# Shaping a minibinder against a helix-turn-helix type 11 domain-containing protein

The starting design is a 71-residue minibinder that lays its fourth strand alongside a strand of its target, a helix-turn-helix type 11 domain-containing protein. The binder's helix and loops cover the surface on either side.

Target sequence: MFLPVNEKQFGFWKMRRTGMTNISIANLLGITRQGVSQALRAMDEKIESSLREMAQSNKIQIEKIDVEKGVLFGRSVPFQTNAYVFVSEKHGMQVWYEHDGDCGSCDEYTKCIEFIWDFASELGIKIEKTADPTKMAEELLAKIRGLSG

Starting binder: EKKLKKEYTYELDDGTIIRAKIDGSILTVTATDKDGELLYRLTEFNKQEDVLLLKDNSVKAAIRFVERLKQ

Predicted starting complex, target first:
Amino acid sequence: MFLPVNEKQFGFWKMRRTGMTNISIANLLGITRQGVSQALRAMDEKIESSLREMAQSNKIQIEKIDVEKGVLFGRSVPFQTNAYVFVSEKHGMQVWYEHDGDCGSCDEYTKCIEFIWDFASELGIKIEKTADPTKMAEELLAKIRGLSG
Amino acid sequence: EKKLKKEYTYELDDGTIIRAKIDGSILTVTATDKDGELLYRLTEFNKQEDVLLLKDNSVKAAIRFVERLKQ
């Protein structure tokens, strides 16, 4: 579900994800507002279906889905912790389980920071780059929740 | 503490290869078709001791995704 069948529709979805309006997308690409709206609706259905399926496969109880940002907030039944499902343009589908301590070991530290930083950039959300990937993830998730209402 | 590094490979009947790679607290699952084109990518983060528990379900999810692409 992460490699879209229609690359054009995914392109429109990515632009809206950063905060662009349908009007701005249509003007930038020289196409109709209605065409953008139809493509976004089709892509939103695919994104939501993918997020819900991943949550079900991982036994994550769904709390909230933000289809426009491609984020699912939930609670992992097996691990008894908060869990998050993300659509990352660069890294694919991601599932993050909240836990005490850092993002794994020190050896994986750079990868965790890269994933968090890349995802924040894809969303157009500014976060403070720090030495603590857990703190970066907490800041990012809090900002996503605030924007999702 | 020694980091767990493992790779599991599953081949589907149509030549699609599912790879599950564990590198410490990170599980990566990919599916590539017989021509080498990437069809699916999933990355999961958990406690290092729990990451192996994710593998079987994550591989099944990748297989279901690939089968849906063929419909």

Binder Arg41, Thr43 and Phe45 form backbone hydrogen bonds with target Met93, Val95 and Tyr97. The Phe45 ring rests among target Trp96, Cys103, Cys112 and Phe115, while Asp50, Leu53 and Leu54 of the binder's helix meet target Phe79.

All structures and binding outcomes here are predictions, with no experimental measurements behind them. Each mutant is made from the parent sequence, the best binder so far, and compared with it.

## 1. Position 41

Is Arg41 to Pro a better binder, a worse one, or equivalent? It is predicted to be far worse. In the parent, this strand arginine lies against target His91 and hydrogen bonds to the backbone of target Lys90. Losing those contacts may matter here, but the mutant cannot be placed reliably, so the cause is uncertain.

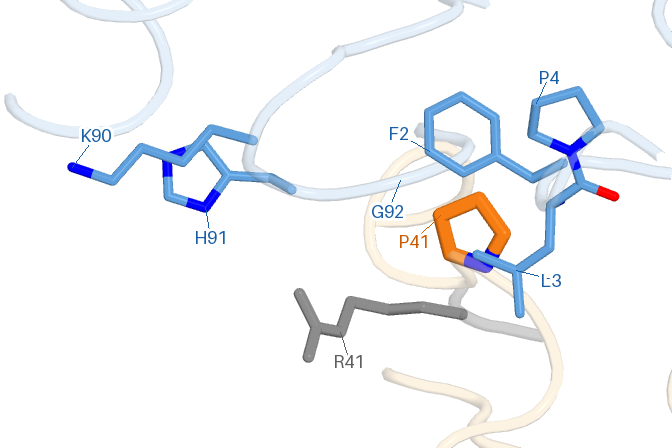
Arg41 to Pro, overlaid on the parent's pose, with the old side chain gray, the new one orange, and target residues including Lys90 and His91 blue. In every panel, a dashed line is a polar contact in that particular model; the discussion ignores those that don't recur across predictions.

## 2. Positions 44, 45 and 65

Would one anticipate weaker binding from Glu44 to Lys, Phe45 to Tyr and Phe65 to Val? Yes, much weaker binding is predicted. The original residues touch target Val95, the Trp96 patch and Phe2, respectively. The mutations reverse a charge, add a hydroxyl in nonpolar surroundings and shrink a helix side chain. No dependable complex emerges to show which matters.

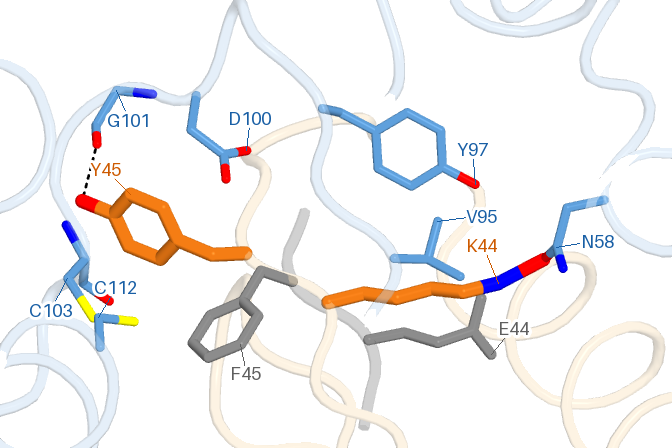
Phe45 to Tyr and Glu44 to Lys, with target Val95, Tyr97 and Cys112.

## 3. Positions 38, 44 and 53

Would you keep or drop the mutant with Leu38 to Phe, Glu44 to Met and Leu53 to Glu? Drop it; predicted binding suffers badly. Binder Leu38 has no stable target contact, whereas Glu44 meets target Val95 and Leu53 meets target Phe79. A carboxylate beside that ring is plausibly costly, though the mutant's placement is unresolved.

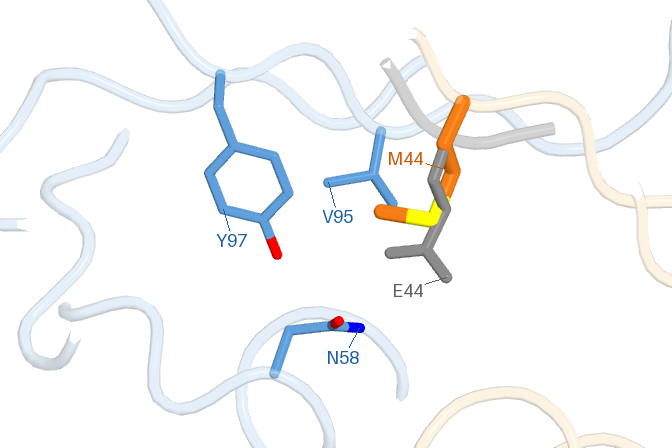
Glu44 to Met, overlaid on the parent's pose, with target Asn58, Val95 and Tyr97.

## 4. Positions 3 and 46

What do Lys3 to Arg and Asn46 to Thr do to the interaction? They are predicted to tighten it. Binder Arg3 keeps the hydrogen bond to target Ser105 and adds a salt bridge to target Asp107, while Thr46 rests on target Tyr97 as asparagine does. The new charge pair is a plausible reason, but neither loop mutation is tested alone. Both enter the parent sequence.

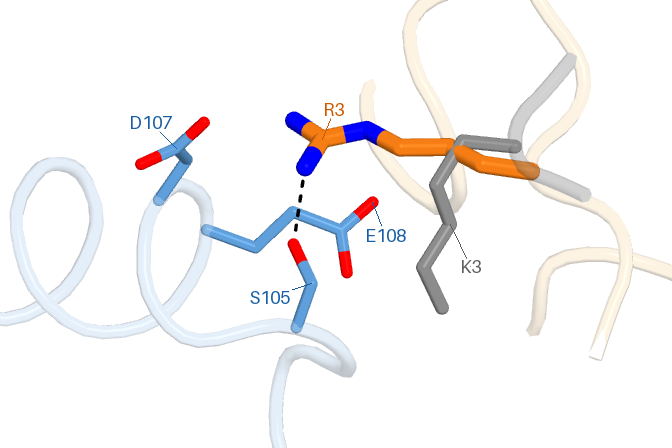
Lys3 to Arg, with target Ser105, Asp107 and Glu108.

## 5. Positions 47, 50 and 57

Do Lys47 to Tyr, Asp50 to Leu and Asn57 to Thr leave the target bound more firmly? No, far less firmly, by prediction. In the parent, these residues respectively lie on target His99, lie on Phe79 and graze Ser57. The mutant has no trustworthy bound arrangement, so contacts cannot explain the loss.

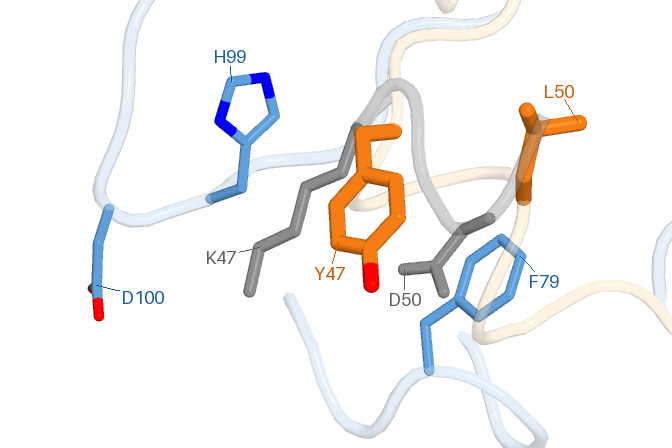
Lys47 to Tyr and Asp50 to Leu, overlaid on the parent's pose, with target Phe79 and His99.

## 6. Positions 39, 40 and 64

Do Leu39 to Met, Tyr40 to Met and Arg64 to Met make a better, worse or equivalent binder? The prediction is a worse one. The two strand positions only brush the target, before and after. On the binder's helix, Arg64 forms a salt bridge with target Glu53 and a hydrogen bond with target Ser57. Methionine supplies neither, which may explain the decline.

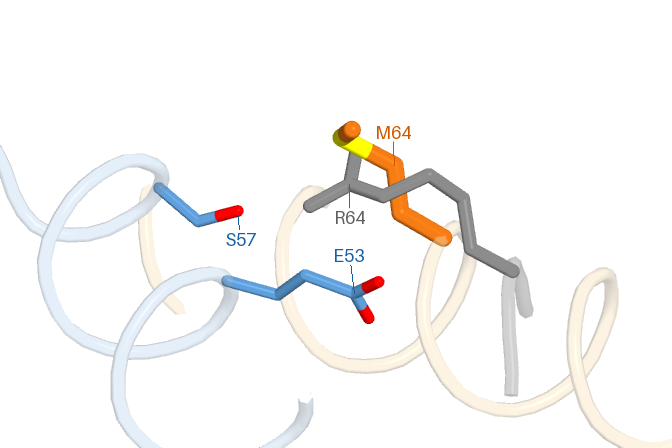
Arg64 to Met, with target Glu53 and Ser57.

## 7. Position 44

Should Glu44 to Ile be expected to bind less well than the parent sequence? Yes, far weaker binding is expected. Isoleucine keeps contact with target Val95 and adds Tyr97, but gives up glutamate's hydrogen bond to target Asn58. Binder Arg3 also loses its salt bridge, and Arg41 its contacts with target Lys90 and His91. In this parent, the extra packing apparently cannot repay those losses.

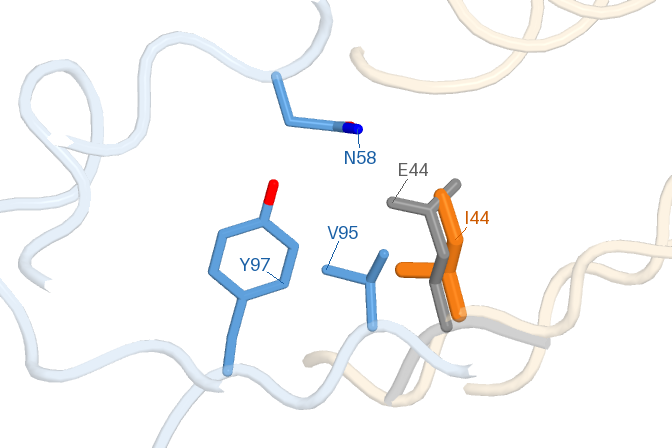
Glu44 to Ile, with target Asn58, Val95 and Tyr97.

## 8. Position 57

Would you keep Asn57 to Trp or drop it? Keep it; predicted binding improves. Asparagine at this helix position hardly reaches target Ser57, while tryptophan spreads across target Asn58, Lys59, Pro78 and Phe79. Its broad ring probably buries surface that the small amide leaves open. Trp57 joins the parent sequence.

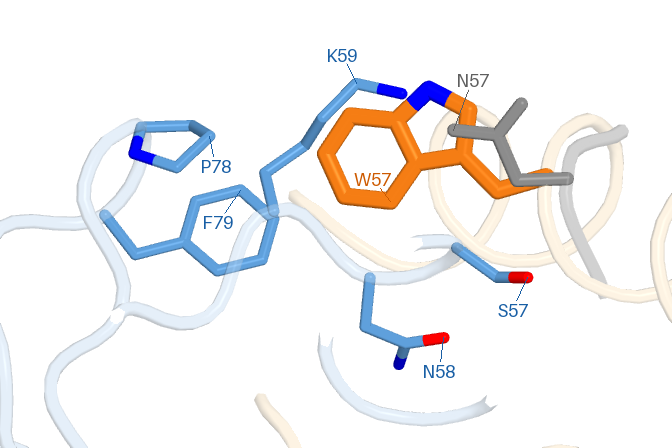
Asn57 to Trp, with target Asn58, Lys59, Pro78 and Phe79.

## 9. Positions 37, 61 and 69

How do Glu37 to Asn, Ala61 to Val and Leu69 to Ile affect the interaction? They loosen it greatly in the prediction. Only position 61 touches the target, with valine pressing on target Ser57. Binder Arg41, Glu44 and Trp57 lose their respective contacts with target Met93, Asn58 and Phe79, suggesting that the added bulk shifts the binder.

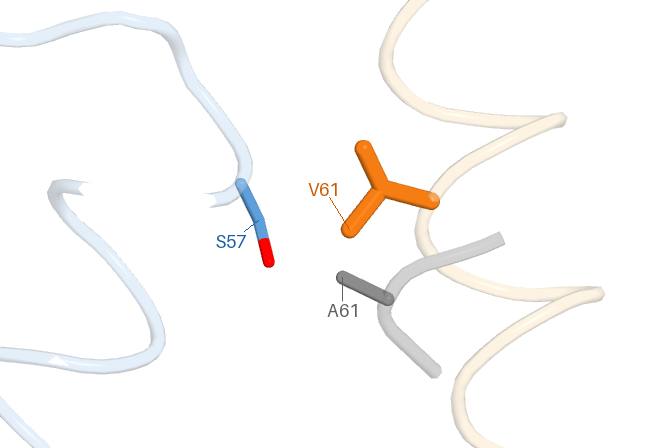
Ala61 to Val, with target Ser57.

## 10. Positions 61 and 67

Is the target held more firmly with Ala61 to Val and Glu67 to Lys? No, the modelled hold is much weaker. Binder position 67 makes no lasting contact in either form. Valine again presses on target Ser57, and the same three contacts disappear. The repetition strengthens the case that this helix position has little room, without isolating it.

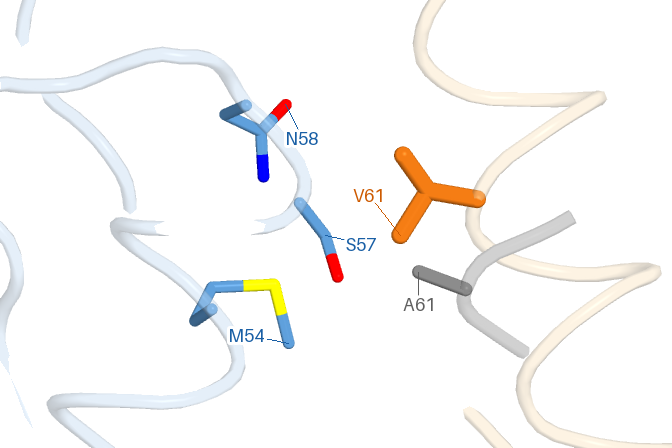
Ala61 to Val, with target Met54, Ser57 and Asn58.

## 11. Positions 25, 53 and 61

How would you rate Ser25 to Gly, Leu53 to Gln and Ala61 to Val: better, worse or equivalent? Predicted binding is far worse. Binder Gly25 gains a backbone hydrogen bond to target Glu108, and Gln53 still meets target Phe79. However, the hydrogen bonds from binder Arg41 and Glu44 to target Met93 and Asn58 vanish again, leaving Val61 the common suspect.

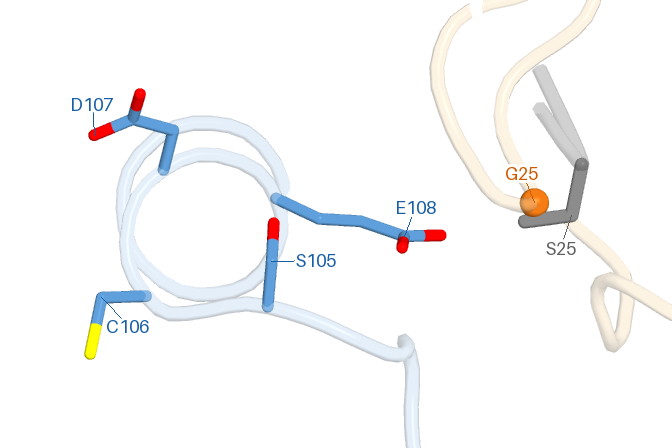
Ser25 to Gly, with target Ser105 through Glu108.

## 12. Positions 25, 50 and 54

Would one anticipate poorer binding from Ser25 to Ala, Asp50 to Leu and Leu54 to Ala? Yes, a large loss is predicted. Binder Ala25 makes a backbone hydrogen bond to target Glu108, and Leu50 stays on target Phe79. Ala54, though, no longer reaches target Phe79 or Tyr97, probably leaving a gap beside these rings. Binder Glu44 also loses its bond to target Asn58.

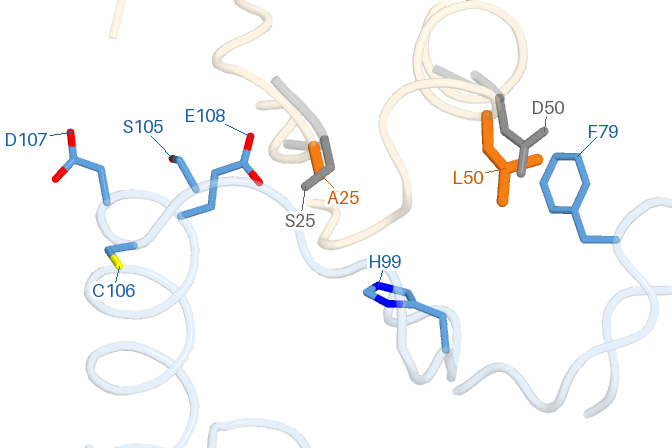
Ser25 to Ala and Asp50 to Leu, with target Phe79 and Glu108.

## 13. Positions 40 and 41

Is Tyr40 to Phe with Arg41 to Pro worth keeping? No; computed binding falls sharply. Binder Tyr40 only skims target Phe2 and Met54, whereas Arg41 hydrogen bonds to target Lys90 and Met93. As in mutant 1, no convincing complex results, which suggests that proline is poorly tolerated in this parent too.

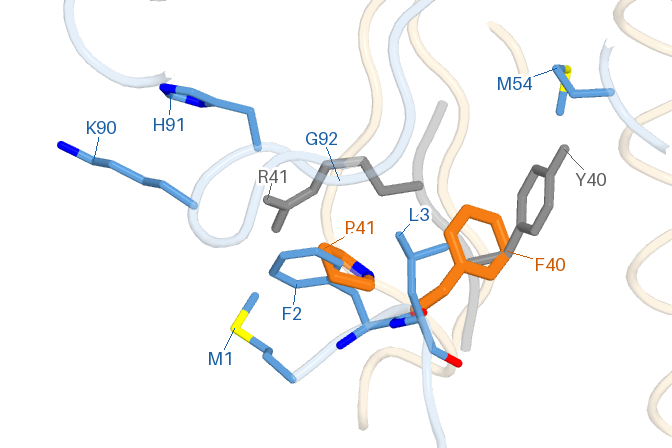
Arg41 to Pro and Tyr40 to Phe, overlaid on the parent's pose, with target Phe2, Met54 and Lys90.

## 14. Positions 45, 53 and 65

What happens to the interaction with Phe45 to Val, Leu53 to Val and Phe65 to Leu? It is predicted to loosen. Binder Val45 preserves the strand pairing and touches target Trp96, but falls short of target Cys112 and Phe115. Binder Val53 loses target Phe79, and Leu65 makes no stable contact. All three side chains shrink, so reduced hydrophobic burial is a likely cause.

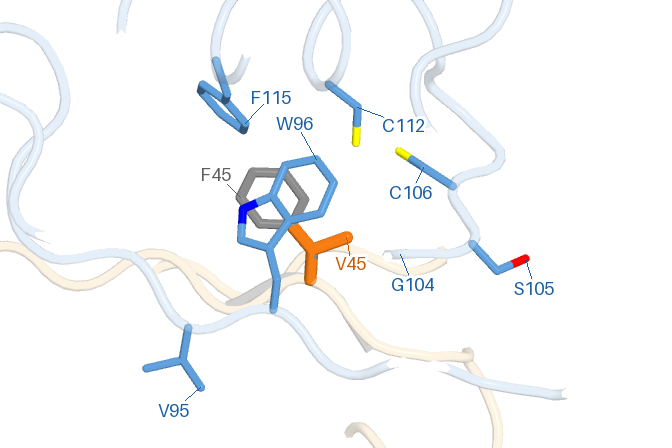
Phe45 to Val, with target Trp96, Cys112 and Phe115.

## 15. Positions 25, 45 and 57

Do Ser25 to His, Phe45 to Met and Trp57 to Tyr give a firmer grip on the target? No, the predicted grip is about the same. Long, nonpolar Met45 still reaches target Trp96, Cys112 and Phe115. Binder His25 gains target Glu108 and Tyr109, while Tyr57 keeps target Pro78 and Phe79 but loses Asn58 and Lys59. Gains and losses may cancel, and the parent sequence stays unchanged.

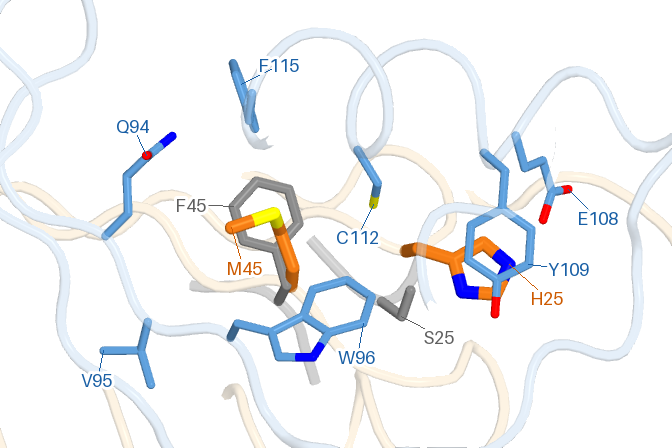
Phe45 to Met and Ser25 to His, with target Trp96, Glu108, Tyr109 and Phe115.

## 16. Positions 25, 46 and 57

Is the mutant with Ser25 to Gly, Thr46 to Val and Trp57 to Pro better, worse or equivalent? It is computed to be far worse. Proline removes the ring covering target Pro78 and Phe79 and, lacking an amide hydrogen, may disturb the binder's helix. With no reliable complex to inspect, the two loop mutations cannot be cleared either.

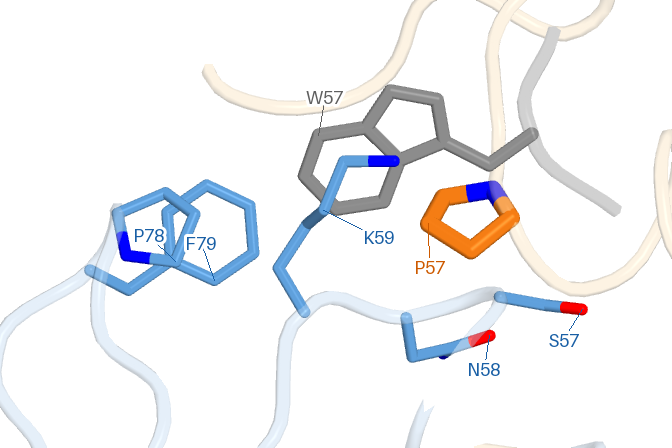
Trp57 to Pro, overlaid on the parent's pose, with target Lys59, Pro78 and Phe79.

## 17. Positions 41, 44 and 58

Would one expect Arg41 to Pro, Glu44 to Ile and Ser58 to Asn to weaken binding? No, better binding is predicted. Binder Pro41 nestles against target Phe2 and Gly92 and retains the backbone bond with target Met93, which proline's carbonyl can still accept. Binder Ile44 covers target Val95 and Tyr97. On the helix, binder Asn58 hydrogen bonds to target Asn58, which serine scarcely touches.

Pro41 and Ile44 each fare badly alone in earlier parents, so context matters. The new asparagine may replace the hydrogen bond that Glu44 supplies, freeing position 44 to be hydrophobic, though no mutant tests this separately. All three mutations enter the parent sequence.

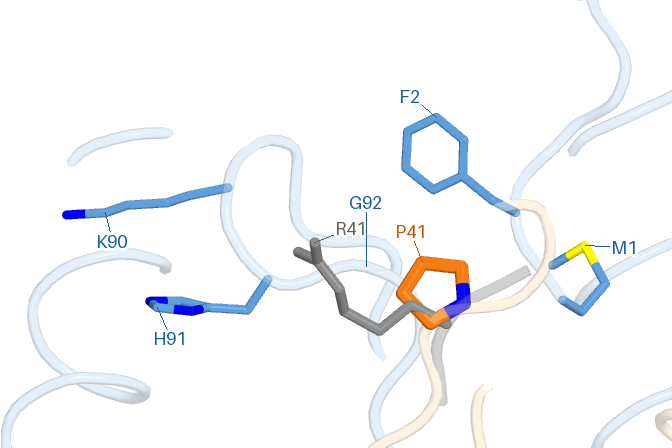
Arg41 to Pro, with target Phe2, His91 and Gly92.

## 18. Position 44

Should Ile44 to His be kept or dropped? Drop it; modelled binding deteriorates severely. Isoleucine fits against target Val95 and Tyr97, and its branched shape favors a strand. The flat, more polar histidine probably suits that site poorly, although the mutant's position on the target is too uncertain to confirm this.

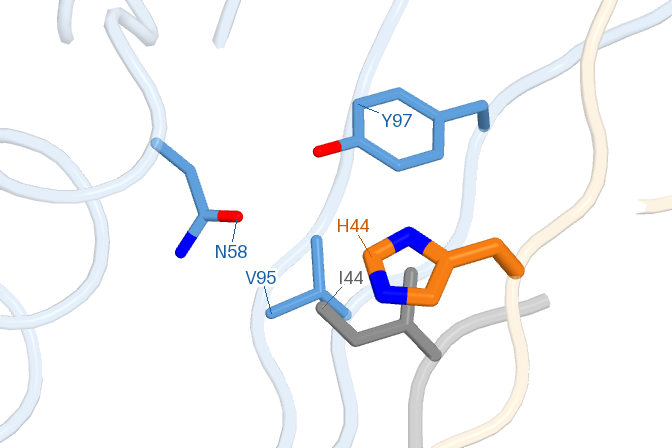
Ile44 to His, with target Asn58, Val95 and Tyr97.

## 19. Position 26

What does Ile26 to Tyr do to the interaction? The predicted interaction loosens. On the binder's third strand, tyrosine keeps isoleucine's contact with target Lys111, adds one with Glu108, and hydrogen bonds to the backbone of target Glu108 and Cys112. These added contacts do not explain the decline, and Ile26 stays.

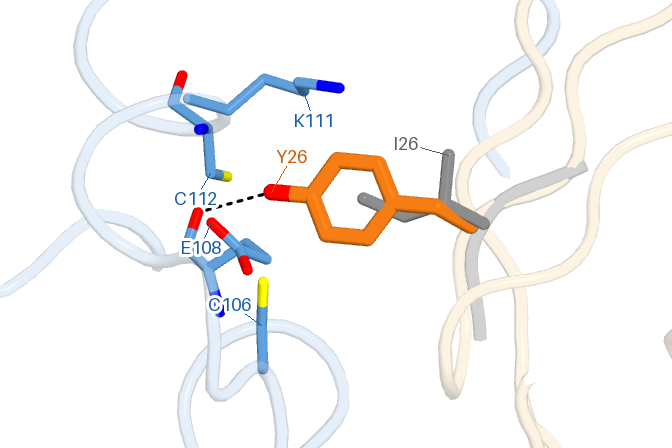
Ile26 to Tyr, with target Glu108, Lys111 and Cys112.

## What this target wants from a binder

The best design is mutant 17, predicted to bind far better than the start. It carries Lys3 to Arg, Arg41 to Pro, Glu44 to Ile, Asn46 to Thr, Asn57 to Trp and Ser58 to Asn.

Final binder: EKRLKKEYTYELDDGTIIRAKIDGSILTVTATDKDGELLYPLTIFTKQEDVLLLKDWNVKAAIRFVERLKQ

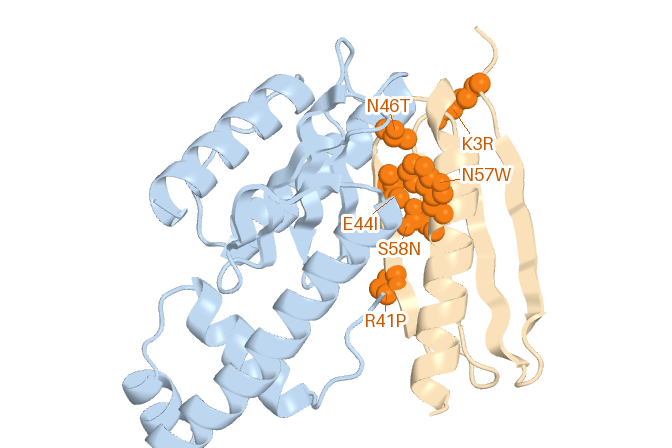
The final complex, with the target pale blue, the binder pale orange, and side chains that differ from the start as orange spheres.

The predictions favor a binder strand paired through positions 41, 43 and 45 with target Met93, Val95 and Tyr97. Position 45 suits a long or large nonpolar side chain, phenylalanine or perhaps methionine. On the binder's helix, they favor Trp57 and leucines at 53 and 54 around target Phe79. At the edges, binder Arg3 and Arg68 pair with target Asp107 and Glu53. Target Asn58 appears to want a hydrogen-bond partner, either binder Glu44 or binder Asn58, and Pro41 and Ile44 are favored only in combination with the latter.

The predictions disfavor histidine at binder position 44 and tyrosine at 26. Less directly, since the evidence comes from combined mutations, they also argue against valine at 61, proline at 57, removing Arg64, and trimming the hydrophobic side chains at 45, 53 and 54.